Student: An arginine juts from a helix of our target, a bacterial arsenical resistance operon repressor, with a minibinder lying against it.

The target sequence is: MSLLPLQLFKNLADETRLGIVLLLKARGELCVCDLCTALAQSQPKISRHLAMLRESGLLLDRKQGKWVHYRLSPQMPAWAAQVIEQAWLSQQDDVRMMVCRLADGAGCQ

The starting binder is: SQDERFEREIEEGDEIFAYADMASYFDDVSAREMRRIIRELERVKRVAERIIRESDNDEILFDAEQLKRIVEKAIRKFRERLRRQ

This is the structural model for those sequences.
């Protein structure tokens, strides 16, 4: 499925979906429980948004043992990756706060 | 309130969808379990459709529309998987 600019912007026009995308940009690959922790959101809500992003072609998933991991699609067009990178650059403080929740258990306690 | 009720119904639907979505990654789900999942997803779809008809709240409408869409896709995936058995 090809990714059109309107599709990208509609996906990014949601605080939870943007947060998922920016966390995956920052960390590379995360499971659903990491995303729930970092975003302070429920697993059912995160799962709905992951399904939406996967359907749009922005994420890939893979099963690793009994866990499912997500990452940004390497098939994403370069223009879309640049949009996400610029959004990520503009949100460094927010992304660091979310990532801090993950590091910690140890670092943010 | 009516909005609080709709929000709870969407959350319940999200729980059913989350179970179904996770189950879809595993090959060892029985045909009986897949049929049960389809029935639960069909119920969630009907609840979402009712919320879409009855709500005048844009956030609730958006959530219900998205829930309906991902549930419809999940139903099709499980039905196709059953046919291959």
């Amino acid at each position: 499925m090809s990714l059109l600019p309107l599709q990208l912007f509609k996906n990014l026009a949601d605080e939870t979906r943007l947060g998922i995308v920016l966390l995956l940009k920052a960390r590379g690959e995360l499971c659903v429980c990491d995303l729930c922790t970092a975003l302070a959101q429920s697993q059912p809500k995160i799962s709905r948004h992951l399904a939406m992003l996967r359907e749009s072609g922005l994420l890939l998933d893979r099963k690793q043992g009994k866990w499912v991991h997500y990452r940004l699609s390497p098939q994403m067009p370069a223009w879309a990756a640049q949009v996400i990178e610029q959004a990520w650059l503009s949100q460094q403080d927010d992304v660091r706060m979310m990532v801090c929740r993950l590091a910690d258990g140890a670092g943010c306690q | 309130s009516q909005d609080e009720r709709f929000e709870r119904e969407i959350e319940e639907g999200d729980e059913i969808f989350a179970y179904a979505d996770m189950a879809s990654y595993f090959d060892d789900v029985s045909a009986r379990e897949m049929r049960r999942i389809i029935r639960e997803l069909e119920r969630v779809k009907r609840v979402a459709e009712r919320i879409i008809r009855e709500s005048d709240n844009d956030e609730i409408l958006f959530d219900a529309e998205q829930l309906k869409r991902i549930v419809e896709k999940a139903i099709r995936k499980f039905r196709e998987r059953l046919r291959r058995q």

How should I read what follows?

Tutor: Every structure and binding outcome here is a computed prediction, with nothing measured in an assay. Your arginine is target Arg48, which faces the binder's first and third helices. Each trial mutates the binder and is compared with the baseline, the best design so far. Only improvements carry forward.

Student: Binder Asp21 forms a salt bridge with target Arg54. Could p.Asp21Asn give a tighter hold?

Tutor: No, the predicted hold is looser. Asn21 still hydrogen bonds to Arg54, but it is neutral, which suggests that the negative charge matters here.

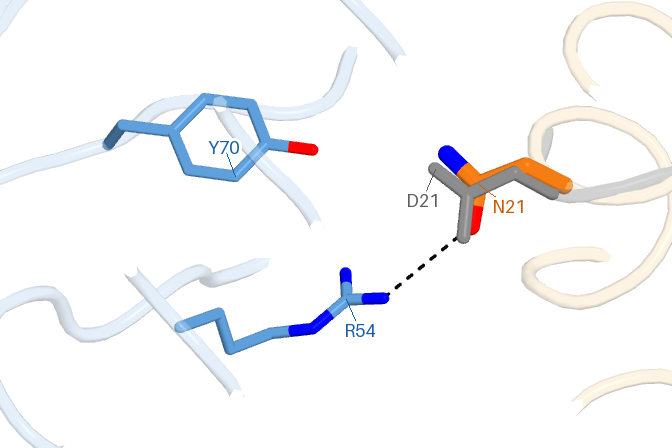
The p.Asp21Asn site near target Arg54 and Tyr70, with the old side chain gray, the new one orange and target residues blue. Each close-up shows one of several predicted models, with close polar atoms joined by dashes; a bond that most other predictions lack is treated as absent in the text.

Student: Binder Phe17 rests against target Arg48 and Ala51. Does p.Phe17Asp leave binding intact?

Tutor: No, it severely impairs predicted binding, and no reliable pose emerges. Aspartate probably cannot replace the broad nonpolar surface that the ring offers the alanine and the arginine's carbon chain.

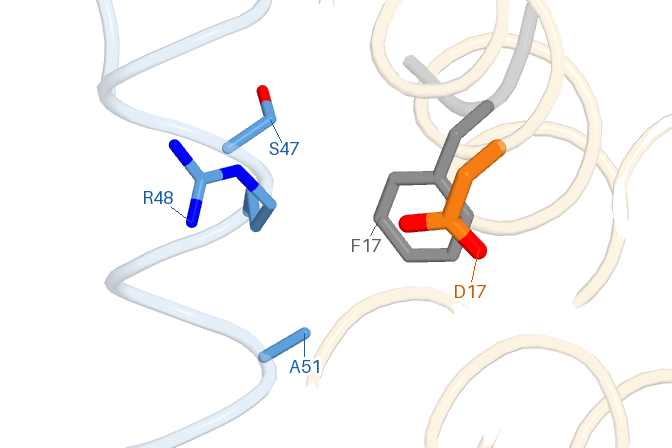
The p.Phe17Asp site with target Ser47, Arg48 and Ala51.

Student: Binder Glu15 and Ala18 touch target Pro44, while Asp21 pairs with target Arg54. Keep or toss p.Glu15Met, p.Ala18Met and p.Asp21Trp together?

Tutor: Toss; modelled binding is far worse, and the binder cannot be placed with confidence. Lost charge and added bulk are both plausible causes, but no single mutation can be blamed.

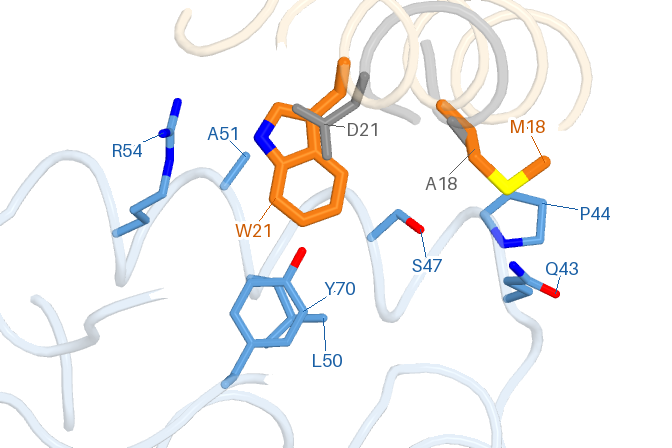
Mutations p.Asp21Trp and p.Ala18Met near target Pro44, Ser47, Arg54 and Tyr70.

Student: Binder Ala18 touches target Pro44, and Glu59 has no steady partner. What follows from p.Ala18Gly with p.Glu59Asp?

Tutor: Little; the prediction stays about level. Gly18 only grazes target Ser47 and Asp59 stays free of the target, so the alanine's methyl group seems dispensable.

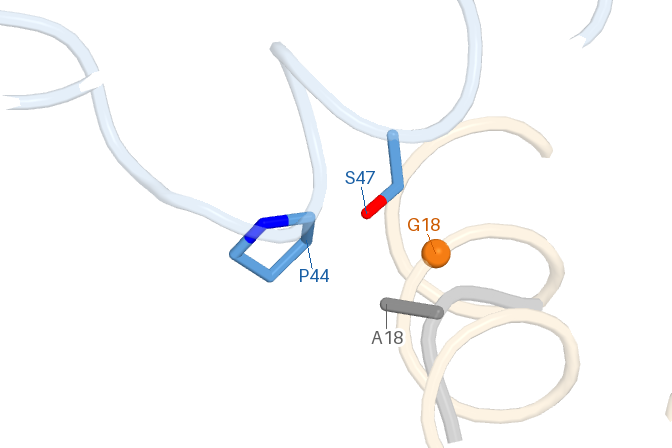
The p.Ala18Gly site with target Pro44 and Ser47.

Student: Binder Phe26, in a loop, lies against target Lys63 and Lys66, while binder Phe62 just brushes target Arg17. Do p.Phe26Arg and p.Phe62Tyr leave binding unchanged?

Tutor: No, predicted binding goes up, and this pair enters the baseline. Tyr62 hydrogen bonds to Arg17, while Arg26 has no lasting target contact. The new bond may help, though the two mutations are not separated here.

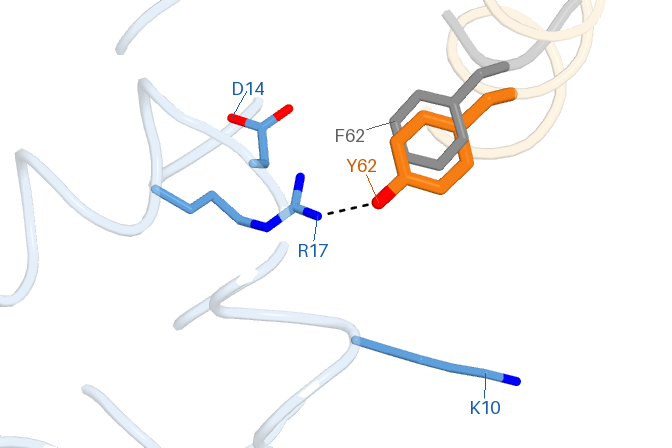
The p.Phe62Tyr site with target Lys10, Asp14 and Arg17.

Student: Binder Asp14 and Asp63 form salt bridges with target Arg48. Binder Tyr25 hydrogen bonds to target Arg54 and Asp61 and touches Val68. Is binding preserved, improved or reduced after p.Asp14Leu, p.Tyr25Glu and p.Asp63Trp?

Tutor: Greatly reduced in the prediction, with no dependable pose. Removing two acidic partners of Arg48 could be costly, as could putting a glutamate near target Asp61.

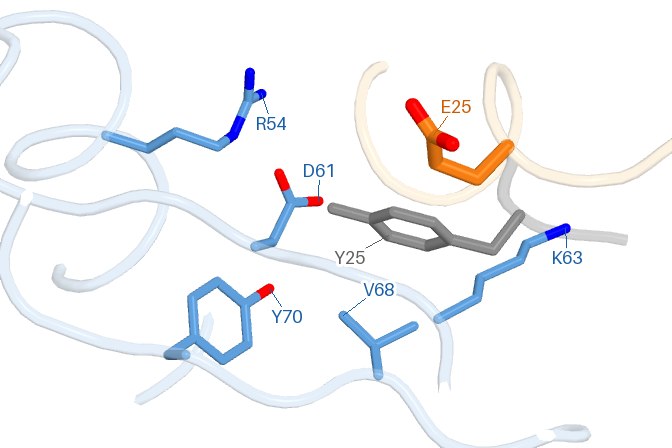
The p.Tyr25Glu site with target Arg54, Asp61, Lys63, Val68 and Tyr70.

Student: Could p.Tyr25Gln alone, replacing that same partner of target Arg54, Asp61 and Val68, tighten the hold?

Tutor: No, the computed hold is much looser. Gln25 scarcely reaches Arg54 and Asp61, and binder Ala18 leaves target Pro44. New contacts along the third helix fail to compensate. Glutamine can form hydrogen bonds, but it apparently lacks the reach and rigid shape that let tyrosine make them here.

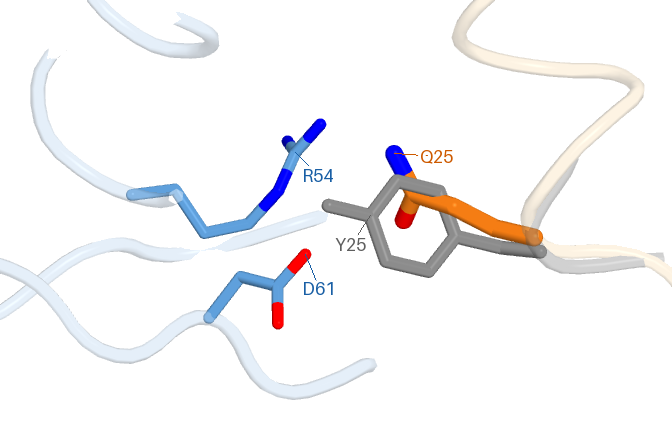
The p.Tyr25Gln site with target Arg54 and Asp61, the old binder overlaid on the new pose.

Student: Binder Gln66 hydrogen bonds to target Arg48 and touches Met52. Does binding survive p.Gln66Met?

Tutor: Yes, predicted binding is essentially untouched. Met66 keeps the Met52 contact, while binder Leu67 and Ile70 pick up target Arg48 and Met52, respectively. Either the lost hydrogen bond matters little or the extra packing offsets it.

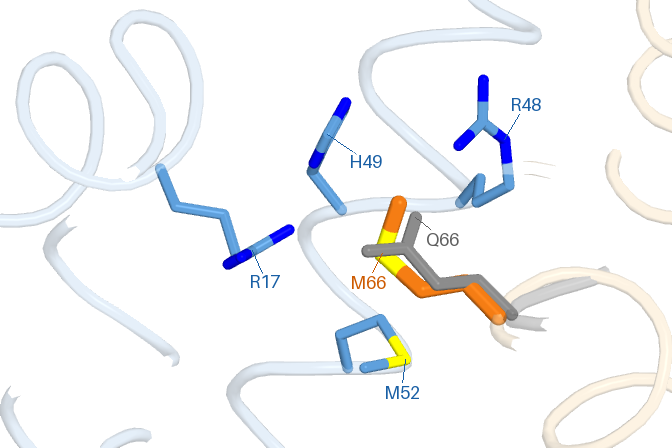
The p.Gln66Met site with target Arg17, Arg48, His49 and Met52.

Student: Binder Asp14 sits against target Pro44 and pairs with Arg48. Keep or toss p.Asp14Gln?

Tutor: Toss; expected binding worsens sharply. The pose shifts, Gln14 lies against target Arg48 and Met52, and binder Glu15 and Ala18 lose Pro44. Binder Glu11 forms its own salt bridge to Arg48, so the acid's exact placement probably matters for seating the helix.

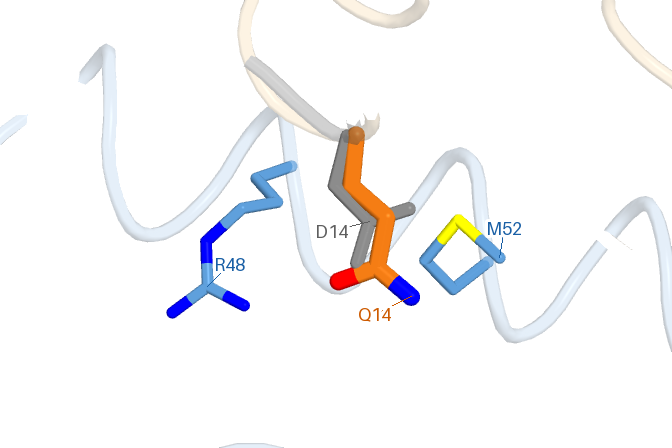
The p.Asp14Gln site with target Arg48 and Met52, the old binder overlaid on the new pose.

Student: Back to binder Gln66, beside target Arg48 and Met52. What is your a verdict on p.Gln66Gly?

Tutor: Improvement, as modelled, so it joins the baseline. Gly66 hardly meets Met52, but binder Tyr62 trades its Arg17 hydrogen bond for packing against target Lys10, Arg17 and Met52. Glycine usually destabilizes helices, yet here it may give the ring room that neither glutamine nor methionine allows.

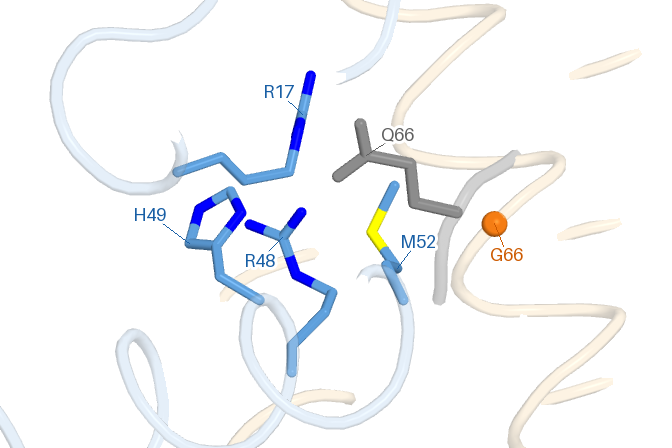
The p.Gln66Gly site with target Arg17, Arg48, His49 and Met52.

Student: Besides that packing, binder Tyr62 now hydrogen bonds to target Asn11. Does p.Tyr62Phe leave binding unchanged?

Tutor: Yes, the prediction is about the same, and the baseline keeps tyrosine. Phe62 contacts target Lys10, Asn11, Arg17 and Met52 without the hydrogen bond, suggesting that the ring matters more than its hydroxyl.

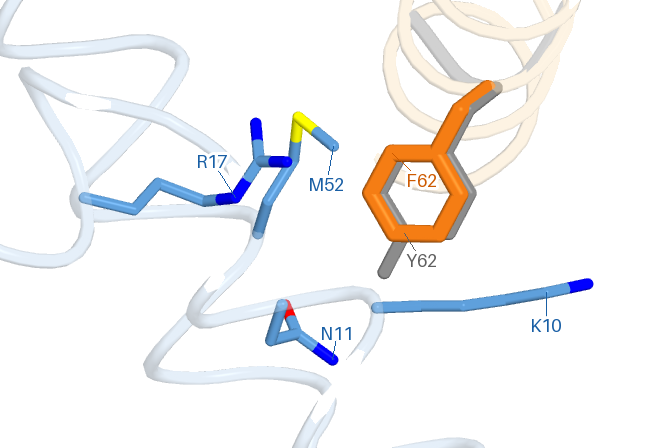
The p.Tyr62Phe site with target Lys10, Asn11, Arg17 and Met52.

Student: Binder Tyr62 occupies that patch, Asp58 has no steady partner, and Leu67 touches target Arg48. Do p.Asp58Glu, p.Tyr62Phe and p.Leu67Phe preserve, improve or reduce binding?

Tutor: They improve predicted binding, and all three enter the baseline. Glu58 stays free, Phe62 keeps its patch, and Phe67 lies against Arg48. Binder Ile10 also reaches Arg48 and binder Ile70 meets target Glu55, while binder Asp63 loses its Arg48 salt bridge. Since p.Tyr62Phe alone is neutral, an aromatic ring beside the arginine is a plausible explanation, but p.Leu67Phe is not isolated.

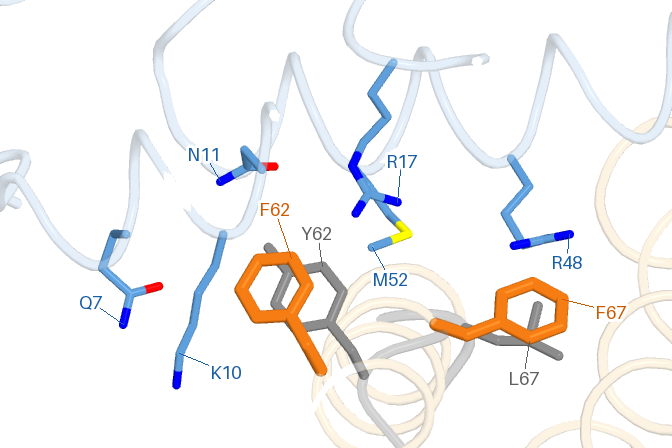
Mutations p.Tyr62Phe and p.Leu67Phe near target Lys10, Asn11, Arg17, Arg48 and Met52.

Student: Binder Ile10 and Asp14 meet target Arg48, and binder Asp21 pairs with target Arg54. Could p.Ile10Gln, p.Asp14Trp and p.Asp21Glu strengthen the hold?

Tutor: No, the modelled hold is far weaker. Glu21 keeps its salt bridge, but Gln10 loses contact and Trp14 lies across target Arg48, Ala51 and Met52. Binder Phe17 leaves Arg48, and the contacts with target Pro44 fall away. This resembles p.Asp14Gln, so losing the aspartate is a likely contributor.

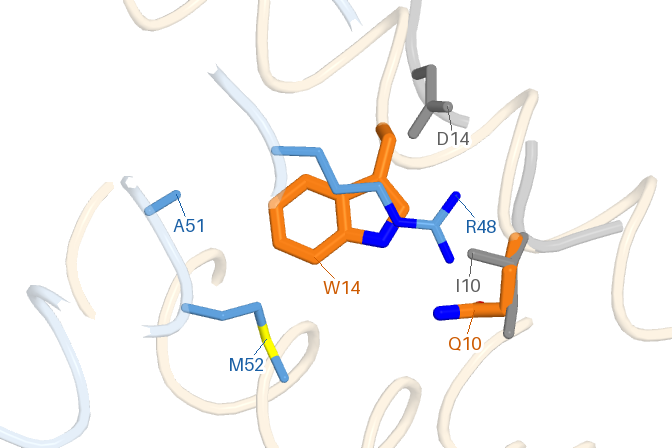
Mutations p.Asp14Trp and p.Ile10Gln with target Arg48, Ala51 and Met52, the old binder overlaid on the new pose.

Student: Binder Arg26 has no stable contact with the target. Does p.Arg26Gln leave binding intact?

Tutor: Yes, computed binding hardly moves. Gln26 finds no steady partner either, so this loop position seems not to need a positive charge.

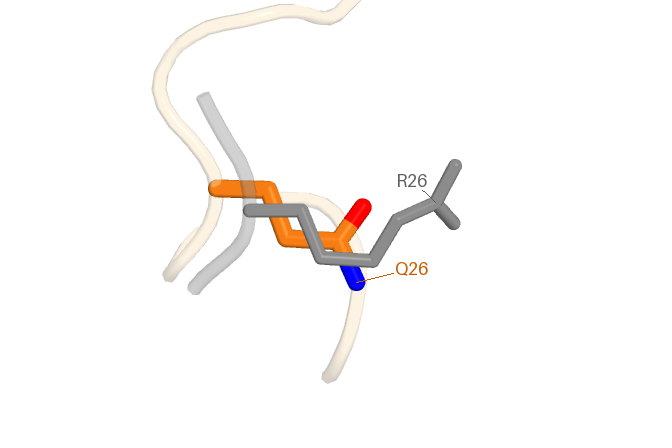
The p.Arg26Gln site, with no target residue close enough to draw.

Student: Binder Phe62 covers target Lys10, Asn11, Arg17 and Met52, and binder Phe67 flanks target Arg48. Keep or toss p.Phe62Ile with p.Phe67Glu?

Tutor: Toss; predicted binding falls steeply. Ile62 loses the patch, although Glu67 still touches Arg48. Binder Asp63 switches its salt bridge from target Arg17 to Arg48, and binder Ile10 disengages. Isoleucine may be too short to stand in for the ring, but either mutation could contribute.

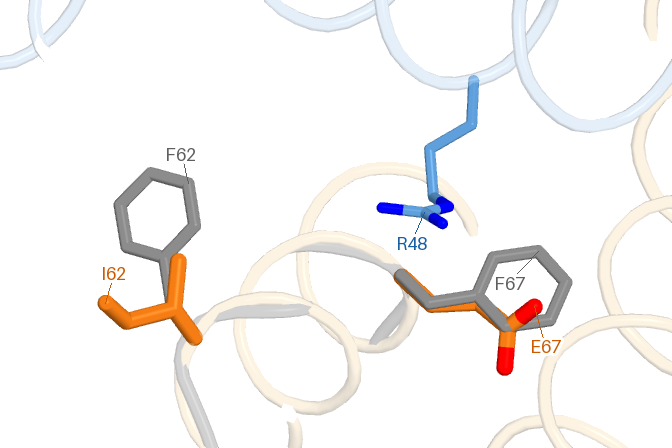
Mutations p.Phe62Ile and p.Phe67Glu with target Arg48, the old binder overlaid on the new pose.

Student: Binder Glu11 skims target Lys45 and Arg48, binder Gly13 has no steady partner, and Ala18 touches target Pro44. What is the effect of p.Glu11Asp, p.Gly13Ala and p.Ala18Gly?

Tutor: Negligible, by prediction, so the baseline stands. Asp11 gains a salt bridge to Arg48, Ala13 stays free, and Gly18 grazes target Gln43, Pro44 and Ser47. Another acid may add little when the arginine already has one.

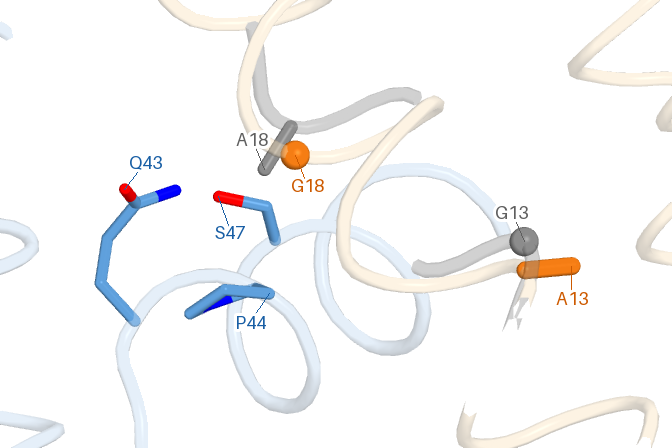
Mutations p.Ala18Gly and p.Gly13Ala with target Gln43, Pro44 and Ser47.

Student: Binder Ile10 and Asp14 contact target Arg48, while binder Tyr25 bonds to target Arg54 and Asp61. Is binding unchanged by p.Ile10Trp, p.Asp14Leu and p.Tyr25Met?

Tutor: No, expected binding drops a long way. Trp10 and Leu14 both touch Arg48, and Met25 keeps a contact with target Val68 and a backbone hydrogen bond to Lys63. Packing apparently cannot replace the aspartate's salt bridge and the tyrosine's side-chain hydrogen bonds.

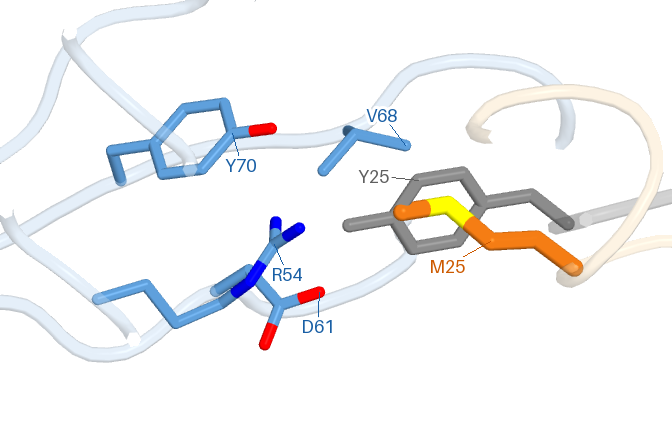
The p.Tyr25Met site with target Arg54, Asp61, Val68 and Tyr70.

Student: Binder Glu15 touches target Pro44, binder Tyr25 makes those hydrogen bonds, and Phe62 covers the patch around target Arg17. Is binding preserved, improved or reduced with p.Glu15Leu, p.Tyr25Leu and p.Phe62Gln?

Tutor: Heavily reduced, as modelled. Leu15 still meets Pro44, and Leu25 retains target Val68 and the backbone bond to Lys63. Gln62 only hydrogen bonds to the backbone of target Lys10. The cost probably lies in the tyrosine's lost bonds, the phenylalanine's lost packing, or both.

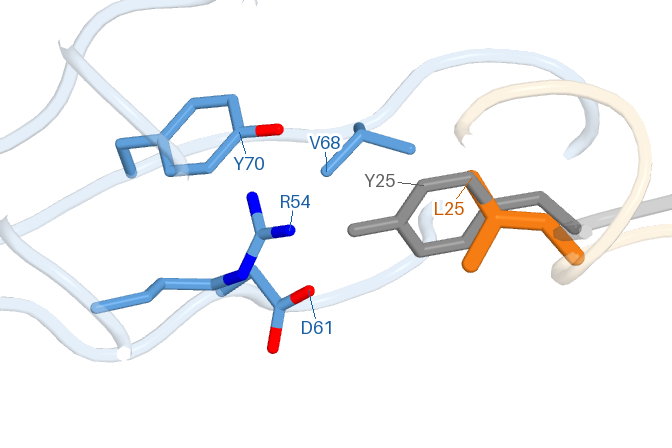
The p.Tyr25Leu site with target Arg54, Asp61, Val68 and Tyr70.

Student: Binder Met22 brushes target Gln43, binder Phe62 holds its patch, and Ile70 nestles among target Arg48, Ala51, Met52 and Glu55. Could p.Met22Glu, p.Phe62Tyr and p.Ile70Glu give a tighter hold?

Tutor: No, the predicted hold is much looser. Glu22 has no steady contact, and Tyr62 keeps the patch and bonds to target Asn11. Glu70 retains packing only with Ala51 and sits near the like charge of Glu55. That makes it the likeliest culprit, especially as the two rings at position 62 fare alike in the earlier trial.

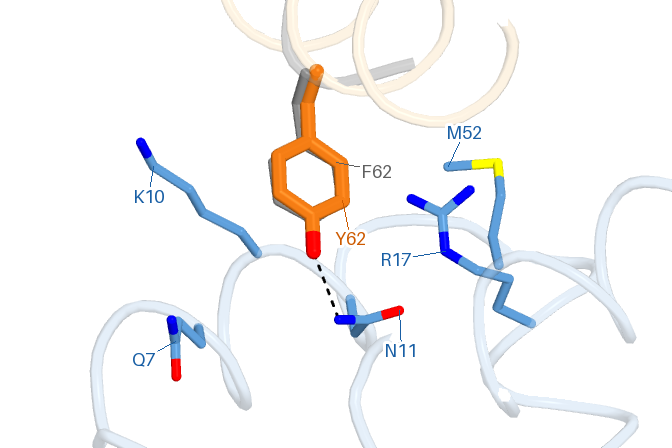
The p.Phe62Tyr site with target Gln7, Lys10, Asn11, Arg17 and Met52.

Student: Which design is best overall?

Tutor: The one carrying p.Phe26Arg, p.Asp58Glu, p.Gln66Gly and p.Leu67Phe, with position 62 back at phenylalanine. It is predicted to bind far better than the start, with a confidently modelled interface.

Its sequence is: SQDERFEREIEEGDEIFAYADMASYRDDVSAREMRRIIRELERVKRVAERIIRESDNEEILFDAEGFKRIVEKAIRKFRERLRRQ

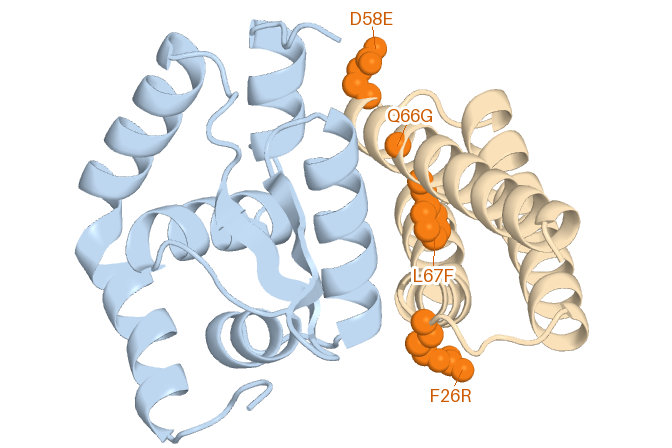
The final complex, with the target pale blue, the binder pale orange and side chains that differ from the start as orange spheres.

Student: So what does this target want from a binder?

Tutor: On the binder's first helix, the predictions favor acids at 14 and 21, paired with target Arg48 and Arg54, and a phenylalanine at 17 against target Arg48 and Ala51. They also favor binder Tyr25, reaching target Arg54 and Asp61.

On the third helix, they favor an aromatic ring at 62 over target Lys10, Asn11, Arg17 and Met52, with glycine nearby at 66. The best design also surrounds target Arg48 with the binder's nonpolar Ile10, Phe67 and Ile70.

The predictions argue against neutralizing binder Asp14 or Asp21 and against giving up the rings at 17 and 25. Less directly, since the evidence comes from combined mutations, they discourage a nonaromatic residue at 62 or an acid at 70 beside target Glu55.